Client: A phenylalanine in one of this target's strands meets the nanobody's CDR3 loop. What should surround it? The target is a bacterial SMP-30/Gluconolactonase/LRE-like region domain-containing protein, possibly just one domain.

Target: MEFLLVSSANSDEVLRYDATTGFFLDVFASGGGLDNPFGLTFGPDGNLYVSSSLTDQVLRYDGTTGFWRCTFWG

Starting nanobody: EVQLVESGGGLVQAGGSLRLSCAASGFTFPISATYWYRQAPGKEREWVAAIDNRGNTYYADSVKGRFTISRDNSKNTVYLQMNSLKPEDTAVYYCNVNAQLSVFAVFAYWGQGTQVTVSS

A model of the two together, with the target as the first chain:
């Protein structure tokens, strides 16, 4: 199964698309204070790290469920 | 065409060992790490181990000292050696690779999973 995850600054979300069709699937991650997301990457622990540009934070979301796990000052 | 093919699952008695394989092909973007996850019936999928592109390895506390992740670059294959298996290790094990497209976008690829069953 193949997904594309994209940070969406206008909606303050990480969006998930089907990587084969390009079809929008759902909002993968949001919340926890995410504001104007920019960079995202998976860390070695399997979690998704997203920079929150307007708060100068990095948020950690569960890499499979997208649930917010914690916030790091960055 | 991206493919992840997992293999090596099976039935084993507690205390036994299995080696899982994840063969990857068709990637055209940088890959920073390869991951193993597992999902037991009725539970959320949980991270187990990772190996990054520098060869550093990382493990969940529940498997440290028992599981070893390794990579054979000549075969584009990542292995999970599972020793001292316990019934609580029973799960479907998934291989995952994430390919960084840009700073704001990442592809996530998942294998179909391989069943590991540890009998007491």
């Amino acid at each position: 199964m193949e997904f594309l995850l994209v940070s969406s600054a206008n909606s303050d979300e990480v969006l998930r698309y089907d990587a084969t069709t390009g079809f929008f699937l759902d909002v993968f991650a949001s919340g926890g204070g995410l504001d104007n997301p920019f960079g995202l990457t998976f860390g070695p622990d399997g979690n998704l790290y997203v920079s929150s540009s307007l708060t100068d934070q990095v948020l950690r979301y569960d890499g499979t469920t997208g649930f917010w796990r914690c916030t790091f000052w960055g | 065409e991206v493919q992840l093919v997992e293999s090596g699952g099976g039935l084993v008695q507690a205390g036994g060992s299995l080696r899982l394989s994840c063969a990857a092909s068709g990637f055209t973007f940088p890959i920073s790490a390869t991951y193993w996850y597992r999902q037991a019936p009725g539970k959320e999928r949980e991270w187990v181990a990772a190996i990054d592109n520098r060869g550093n390895t990382y493990y969940a506390d529940s498997v440290k000292g028992r599981f070893t992740i390794s990579r054979d670059n000549s075969k584009n294959t990542v292995y999970l050696q599972m020793n001292s298996l316990k019934p609580e290790d029973t799960a479907v094990y998934y291989c995952n690779v994430n390919a960084q497209l840009s700073v704001f976008a990442v592809f996530a690829y998942w294998g179909q999973g391989t069943q590991v069953t540890v009998s007491s």

Consultant: That is Phe42, numbering each chain sequentially rather than by an antibody scheme. CDR3 pairs backbone to backbone with nearby target strands. Every structure and outcome here is a model's prediction, untested by experiment.

Client: Take the start as the current lead. One candidate puts aspartate in place of Ser32, methionine in place of Asn98 and lysine in place of Phe107. Ser32 has no steady contact, Asn98 touches target Phe42, and Phe107 touches target Leu4 and Ala19. Is that bad news for binding?

Consultant: Yes, predicted binding suffers, and no reliable pose emerges. Lysine may suit those nonpolar neighbors poorly, but three mutations share the blame.

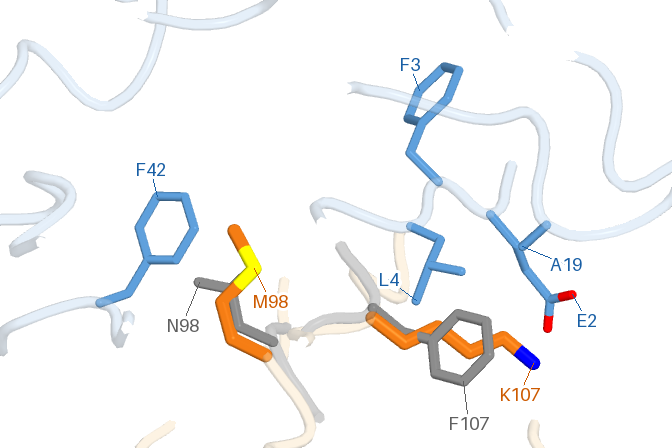
Binder Lys107 and Met98 near target Leu4, Ala19 and Phe42, with old side chains gray, new ones orange and target residues blue. Throughout, dashed lines are the polar contacts of just the one model drawn; the description keeps to bonds found in a majority of the models.

Client: Try histidine in place of Gln100, tyrosine in place of Val106 and isoleucine in place of Phe107. Gln100 hydrogen-bonds to target Leu40 and Thr41; Val106 nestles against target Leu5, Leu40 and Phe42. Does the complex strengthen or weaken?

Consultant: It weakens sharply in the prediction, leaving the pose uncertain. Tyrosine may be too large for valine's niche.

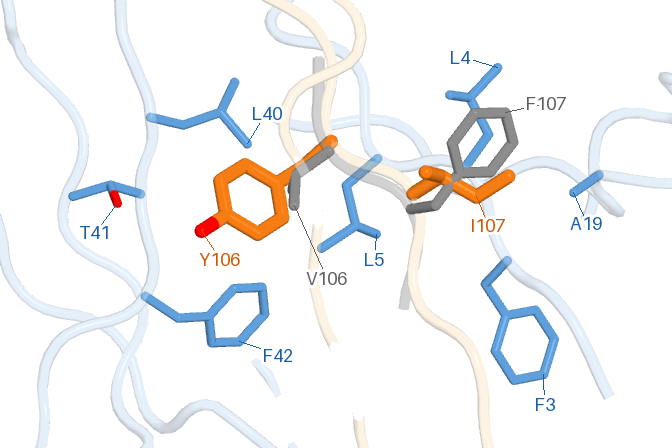
Binder Tyr106 and Ile107 near target Leu4, Leu5 and Phe42.

Client: I need something at least as good as the current lead. Consider glycine in place of Tyr35, arginine in place of Tyr58 and valine in place of Ala105. Both tyrosines touch target Pro44, Tyr35 also bonds to Gly43's backbone, and Ala105 grazes the target's strands. Does that qualify?

Consultant: No, it is predicted to fall short. Arg58 keeps Pro44 and Val105 meets target Leu4 and Val6, but Gly35 has no steady contact, a possible cost.

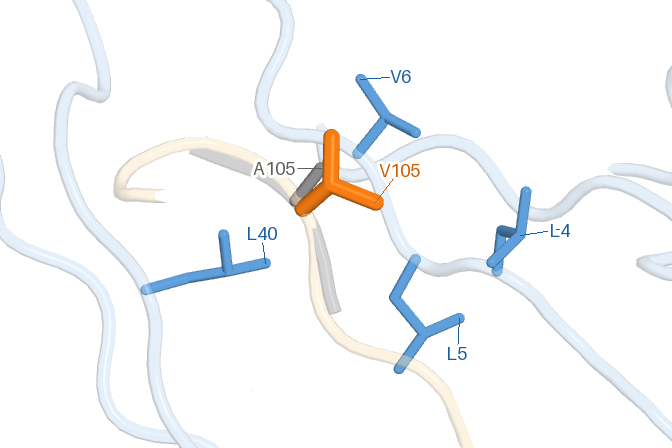
Binder Val105 beside target Leu4 and Val6.

Client: True or false: valine in place of Tyr58 and lysine in place of Gln100, at those Pro44 and Thr41 contacts, would favor binding.

Consultant: False; modelled binding drops steeply, with no trustworthy pose. Lysine cannot both donate and accept hydrogen bonds as glutamine does, which may contribute.

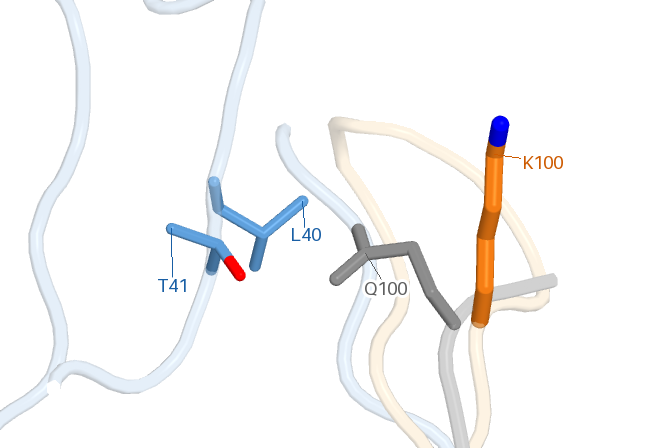
Binder Lys100, overlaid on the earlier pose, near target Leu40 and Thr41.

Client: Now histidine in place of Gln100, methionine in place of Val103 and leucine in place of Val106. Val103 rests on target Phe38 and pairs with Leu40's backbone. Does binding suffer?

Consultant: It is expected to, and the nanobody has no dependable placement. Both valines give way to residues less inclined to form strands, though Gln100 changes too.

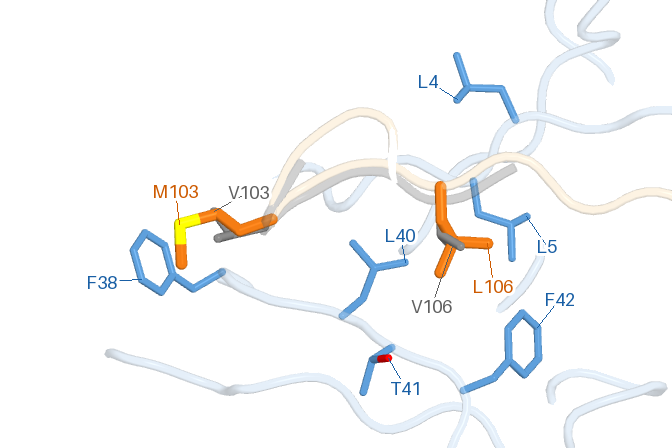
Binder Leu106 and Met103 near target Leu5, Phe38 and Leu40.

Client: Stronger or weaker with valine in place of Ser32, aspartate in place of Asn98 and glutamate in place of Val106? The last two positions touch target Phe42.

Consultant: Much weaker, by prediction, with the pose unresolved. Burying two negative charges against a hydrophobic patch is probably costly.

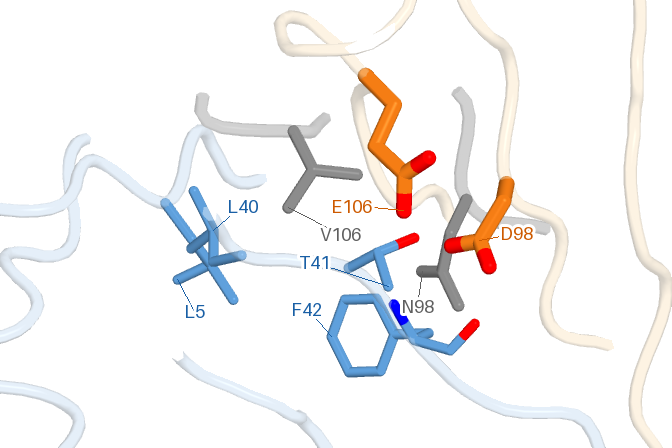
Binder Glu106 and Asp98, overlaid on the earlier pose, near target Leu5 and Phe42.

Client: Take asparagine in place of Ser32 and alanine in place of Tyr109, which leans on target Glu2. Does that at least match the current lead?

Consultant: Yes, it is predicted to surpass it and becomes the current lead. Asn32 makes no steady contact, and Ala109 still touches Glu2. Binder Val2 and Phe107 now reach Glu2, and binder Ala108 reaches Phe42. Less bulk may let the loop settle, though neither mutation is isolated.

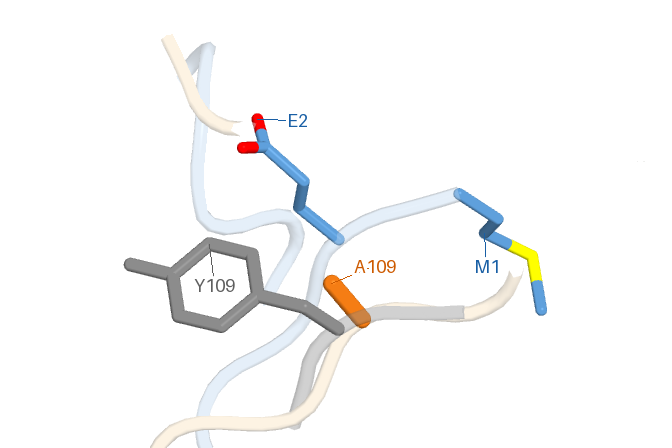
Binder Ala109 beside target Met1 and Glu2.

Client: True or false: glutamine in place of Tyr35, which contacts target Gly43, Pro44 and Gly46, would favor binding.

Consultant: False; computed binding is about the same, so the current lead stays. Gln35 only brushes target Asp45 and Gly46, suggesting the tyrosine's contacts are dispensable.

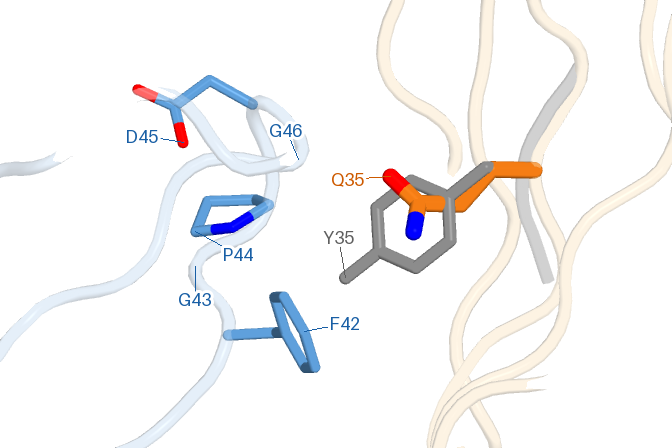
Binder Gln35 near target Gly43, Asp45 and Gly46.

Client: Is phenylalanine in place of Ala50, which just grazes target Pro44, bad news?

Consultant: No, the prediction is neutral, and it isn't kept. The ring settles on Pro44 while binder Ala108 loses Phe42, perhaps an even trade.

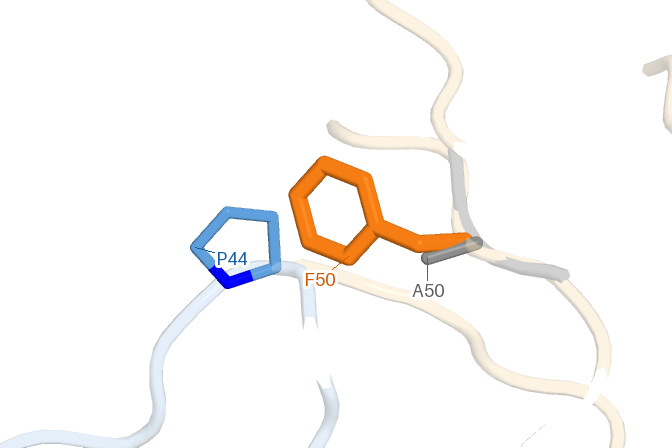
Binder Phe50 beside target Pro44.

Client: What about glycine in place of Asn98, isoleucine in place of Val106 and threonine in place of Phe107? The originals cover target Phe42, Leu5 and Leu4. Stronger or weaker?

Consultant: Far weaker in the model, with no credible pose. Isoleucine is a mild substitution, but the other two remove packing surface, so the cause is unclear.

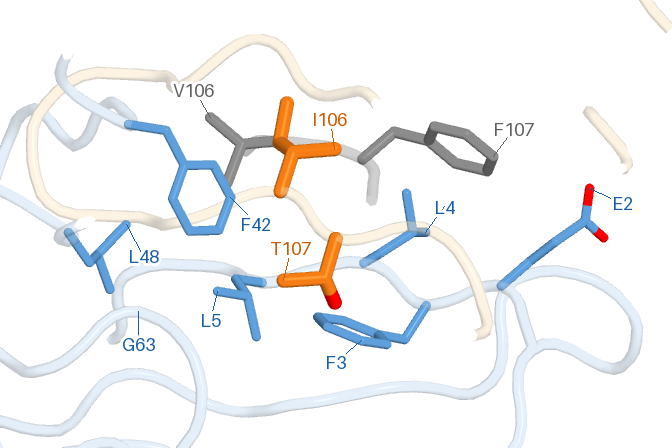
Binder Ile106 and Thr107, overlaid on the earlier pose, near target Leu4, Leu5 and Phe42.

Client: Does asparagine in place of Ala109, against target Glu2, keep up with the current lead?

Consultant: No, its predicted binding is weaker. Asn109 keeps the contact and even adds a hydrogen bond to Glu2, so the contacts don't explain the loss.

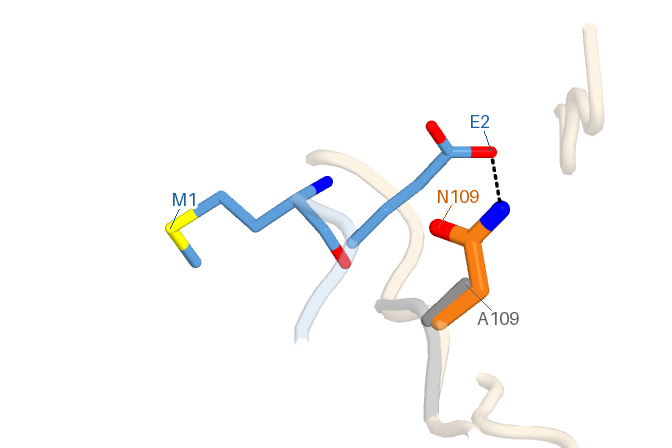
Binder Asn109 beside target Met1 and Glu2.

Client: True or false: glutamate in place of Asn98 and methionine in place of Ala108 would favor binding. Both originals touch target Phe42, and Ala108 pairs with Phe3's backbone.

Consultant: False; they are expected to disfavor it. Met108 adds target Leu5, but Glu98 puts a charge against Phe42, which may outweigh that.

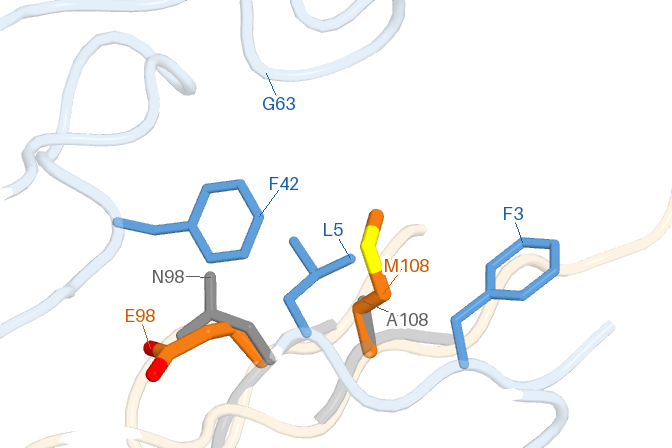
Binder Met108 and Glu98 near target Phe3, Leu5 and Phe42.

Client: Next is isoleucine in place of Asn98 and glutamine in place of Phe104, which touches target Phe38 and pairs with Ser7's backbone. Any harm?

Consultant: No, predicted binding holds level, and the current lead stands. Ile98 keeps Phe42; Gln104 keeps both contacts and adds a hydrogen bond to Ser7. Binder Val106 loses Leu5 and Ala108 loses Phe42, possibly cancelling any gain.

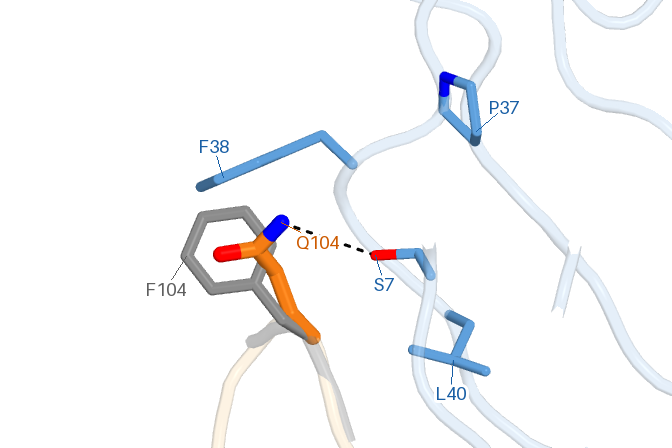
Binder Gln104 near target Ser7 and Phe38.

Client: Does tyrosine in place of Ala108, against target Phe3 and Phe42, strengthen or weaken the complex?

Consultant: It strengthens the modelled complex, and this becomes the current lead. Tyr108 keeps the backbone pairing, contacts target Phe3, Leu5 and Phe42, and hydrogen-bonds to target Arg16. Its ring probably fills hydrophobic space while its hydroxyl finds a polar partner.

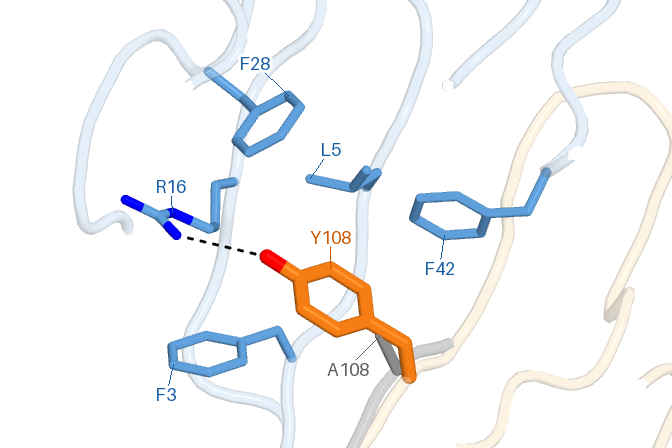
Binder Tyr108 among target Phe3, Leu5, Arg16 and Phe42.

Client: Consider asparagine in place of Tyr58, leucine in place of Phe107 and threonine in place of Ala109. The originals touch target Pro44, Glu2 and Ala19. Is that at least as good?

Consultant: Yes, it is predicted to be better and takes over as the current lead. Asn58 and Thr109 hydrogen-bond to the backbones of target Pro44 and Met1, respectively, and Leu107 meets target Glu2 and Leu4. Binder Glu1 also no longer sits near the like-charged Glu2. Any of these could help.

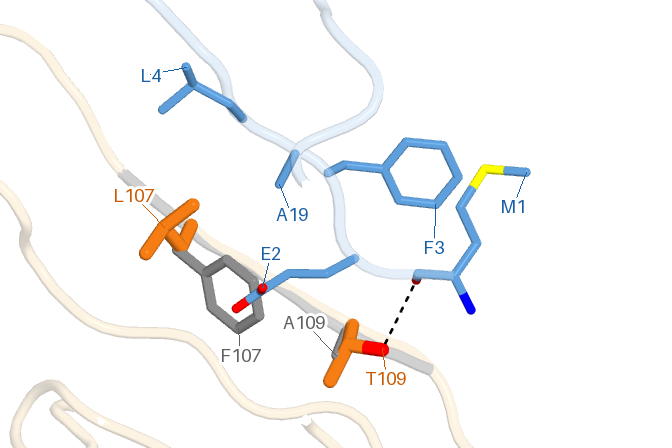
Binder Leu107 and Thr109 near target Met1, Glu2 and Leu4.

Client: True or false: lysine in place of Asn98, on target Phe42, would favor binding.

Consultant: False; computed binding declines. Lys98 still touches Phe42, but binder Tyr35 loses Phe42 and Val106 loses Leu5, despite gains elsewhere. A long, charged side chain probably disturbs this patch.

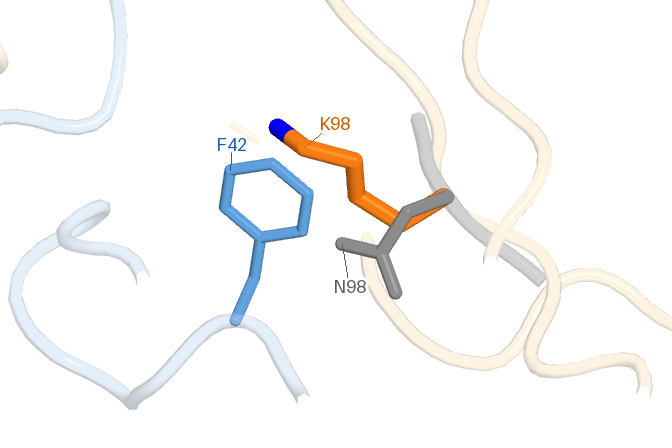
Binder Lys98 beside target Phe42.

Client: Is methionine in place of Tyr108, with its ring contacts and bond to target Arg16, bad news?

Consultant: Yes, predicted binding suffers badly. Met108 keeps Phe3 and Phe42 but loses Leu5 and Arg16, and binder Thr109 lets go of target Met1 and Glu2. Hydrophobicity alone apparently cannot replace the ring and hydroxyl.

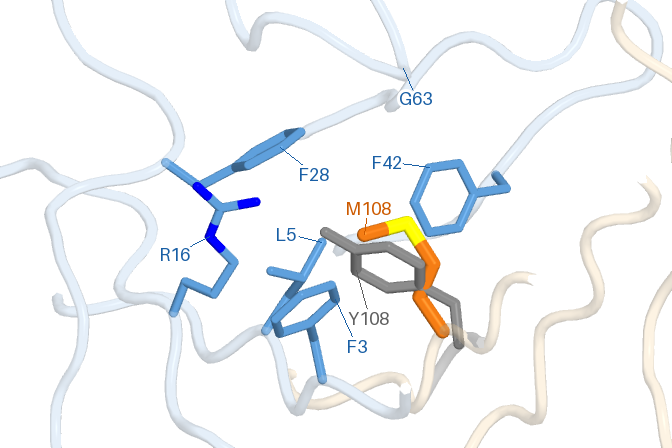
Binder Met108 near target Phe3, Leu5, Arg16 and Phe42.

Client: Which design is best overall?

Consultant: The one carrying Asn32, Asn58, Leu107, Tyr108 and Thr109. It is predicted to bind far better than the start, with a confidently modelled interface.

Final nanobody: EVQLVESGGGLVQAGGSLRLSCAASGFTFPINATYWYRQAPGKEREWVAAIDNRGNTNYADSVKGRFTISRDNSKNTVYLQMNSLKPEDTAVYYCNVNAQLSVFAVLYTWGQGTQVTVSS

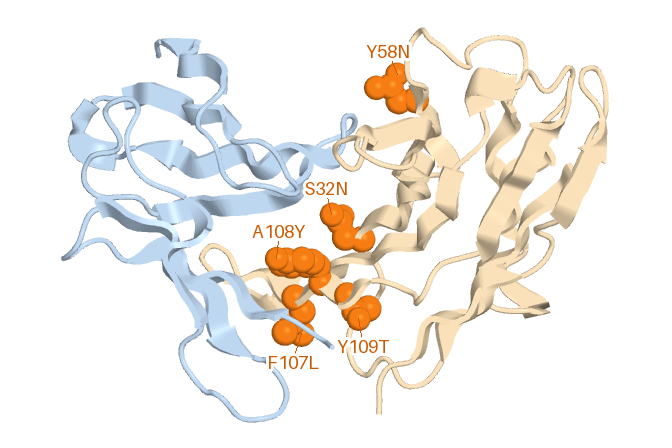
The final complex, target pale blue and binder pale orange, with changed side chains as orange spheres.

Client: So what does this target want?

Consultant: The predictions favor a CDR3 that pairs with the backbones of target Phe3, Leu5, Ser7 and Leu40 and covers the hydrophobic patch around Phe42. Binder Tyr108 has the clearest support, with a ring for that patch and a hydroxyl for Arg16. They also favor keeping binder Gln100 for hydrogen bonding and Val106 for compact packing, although those were only mutated alongside other positions.

At the edges, the best design has hydrophobic Leu107, small Thr109 and an Asn58 that bonds to the target's backbone, while binder positions 35, 50 and 104 look more tolerant. The predictions argue against charge at 98 or 106, methionine at 108 and asparagine at 109, where an extra hydrogen bond brings no reward.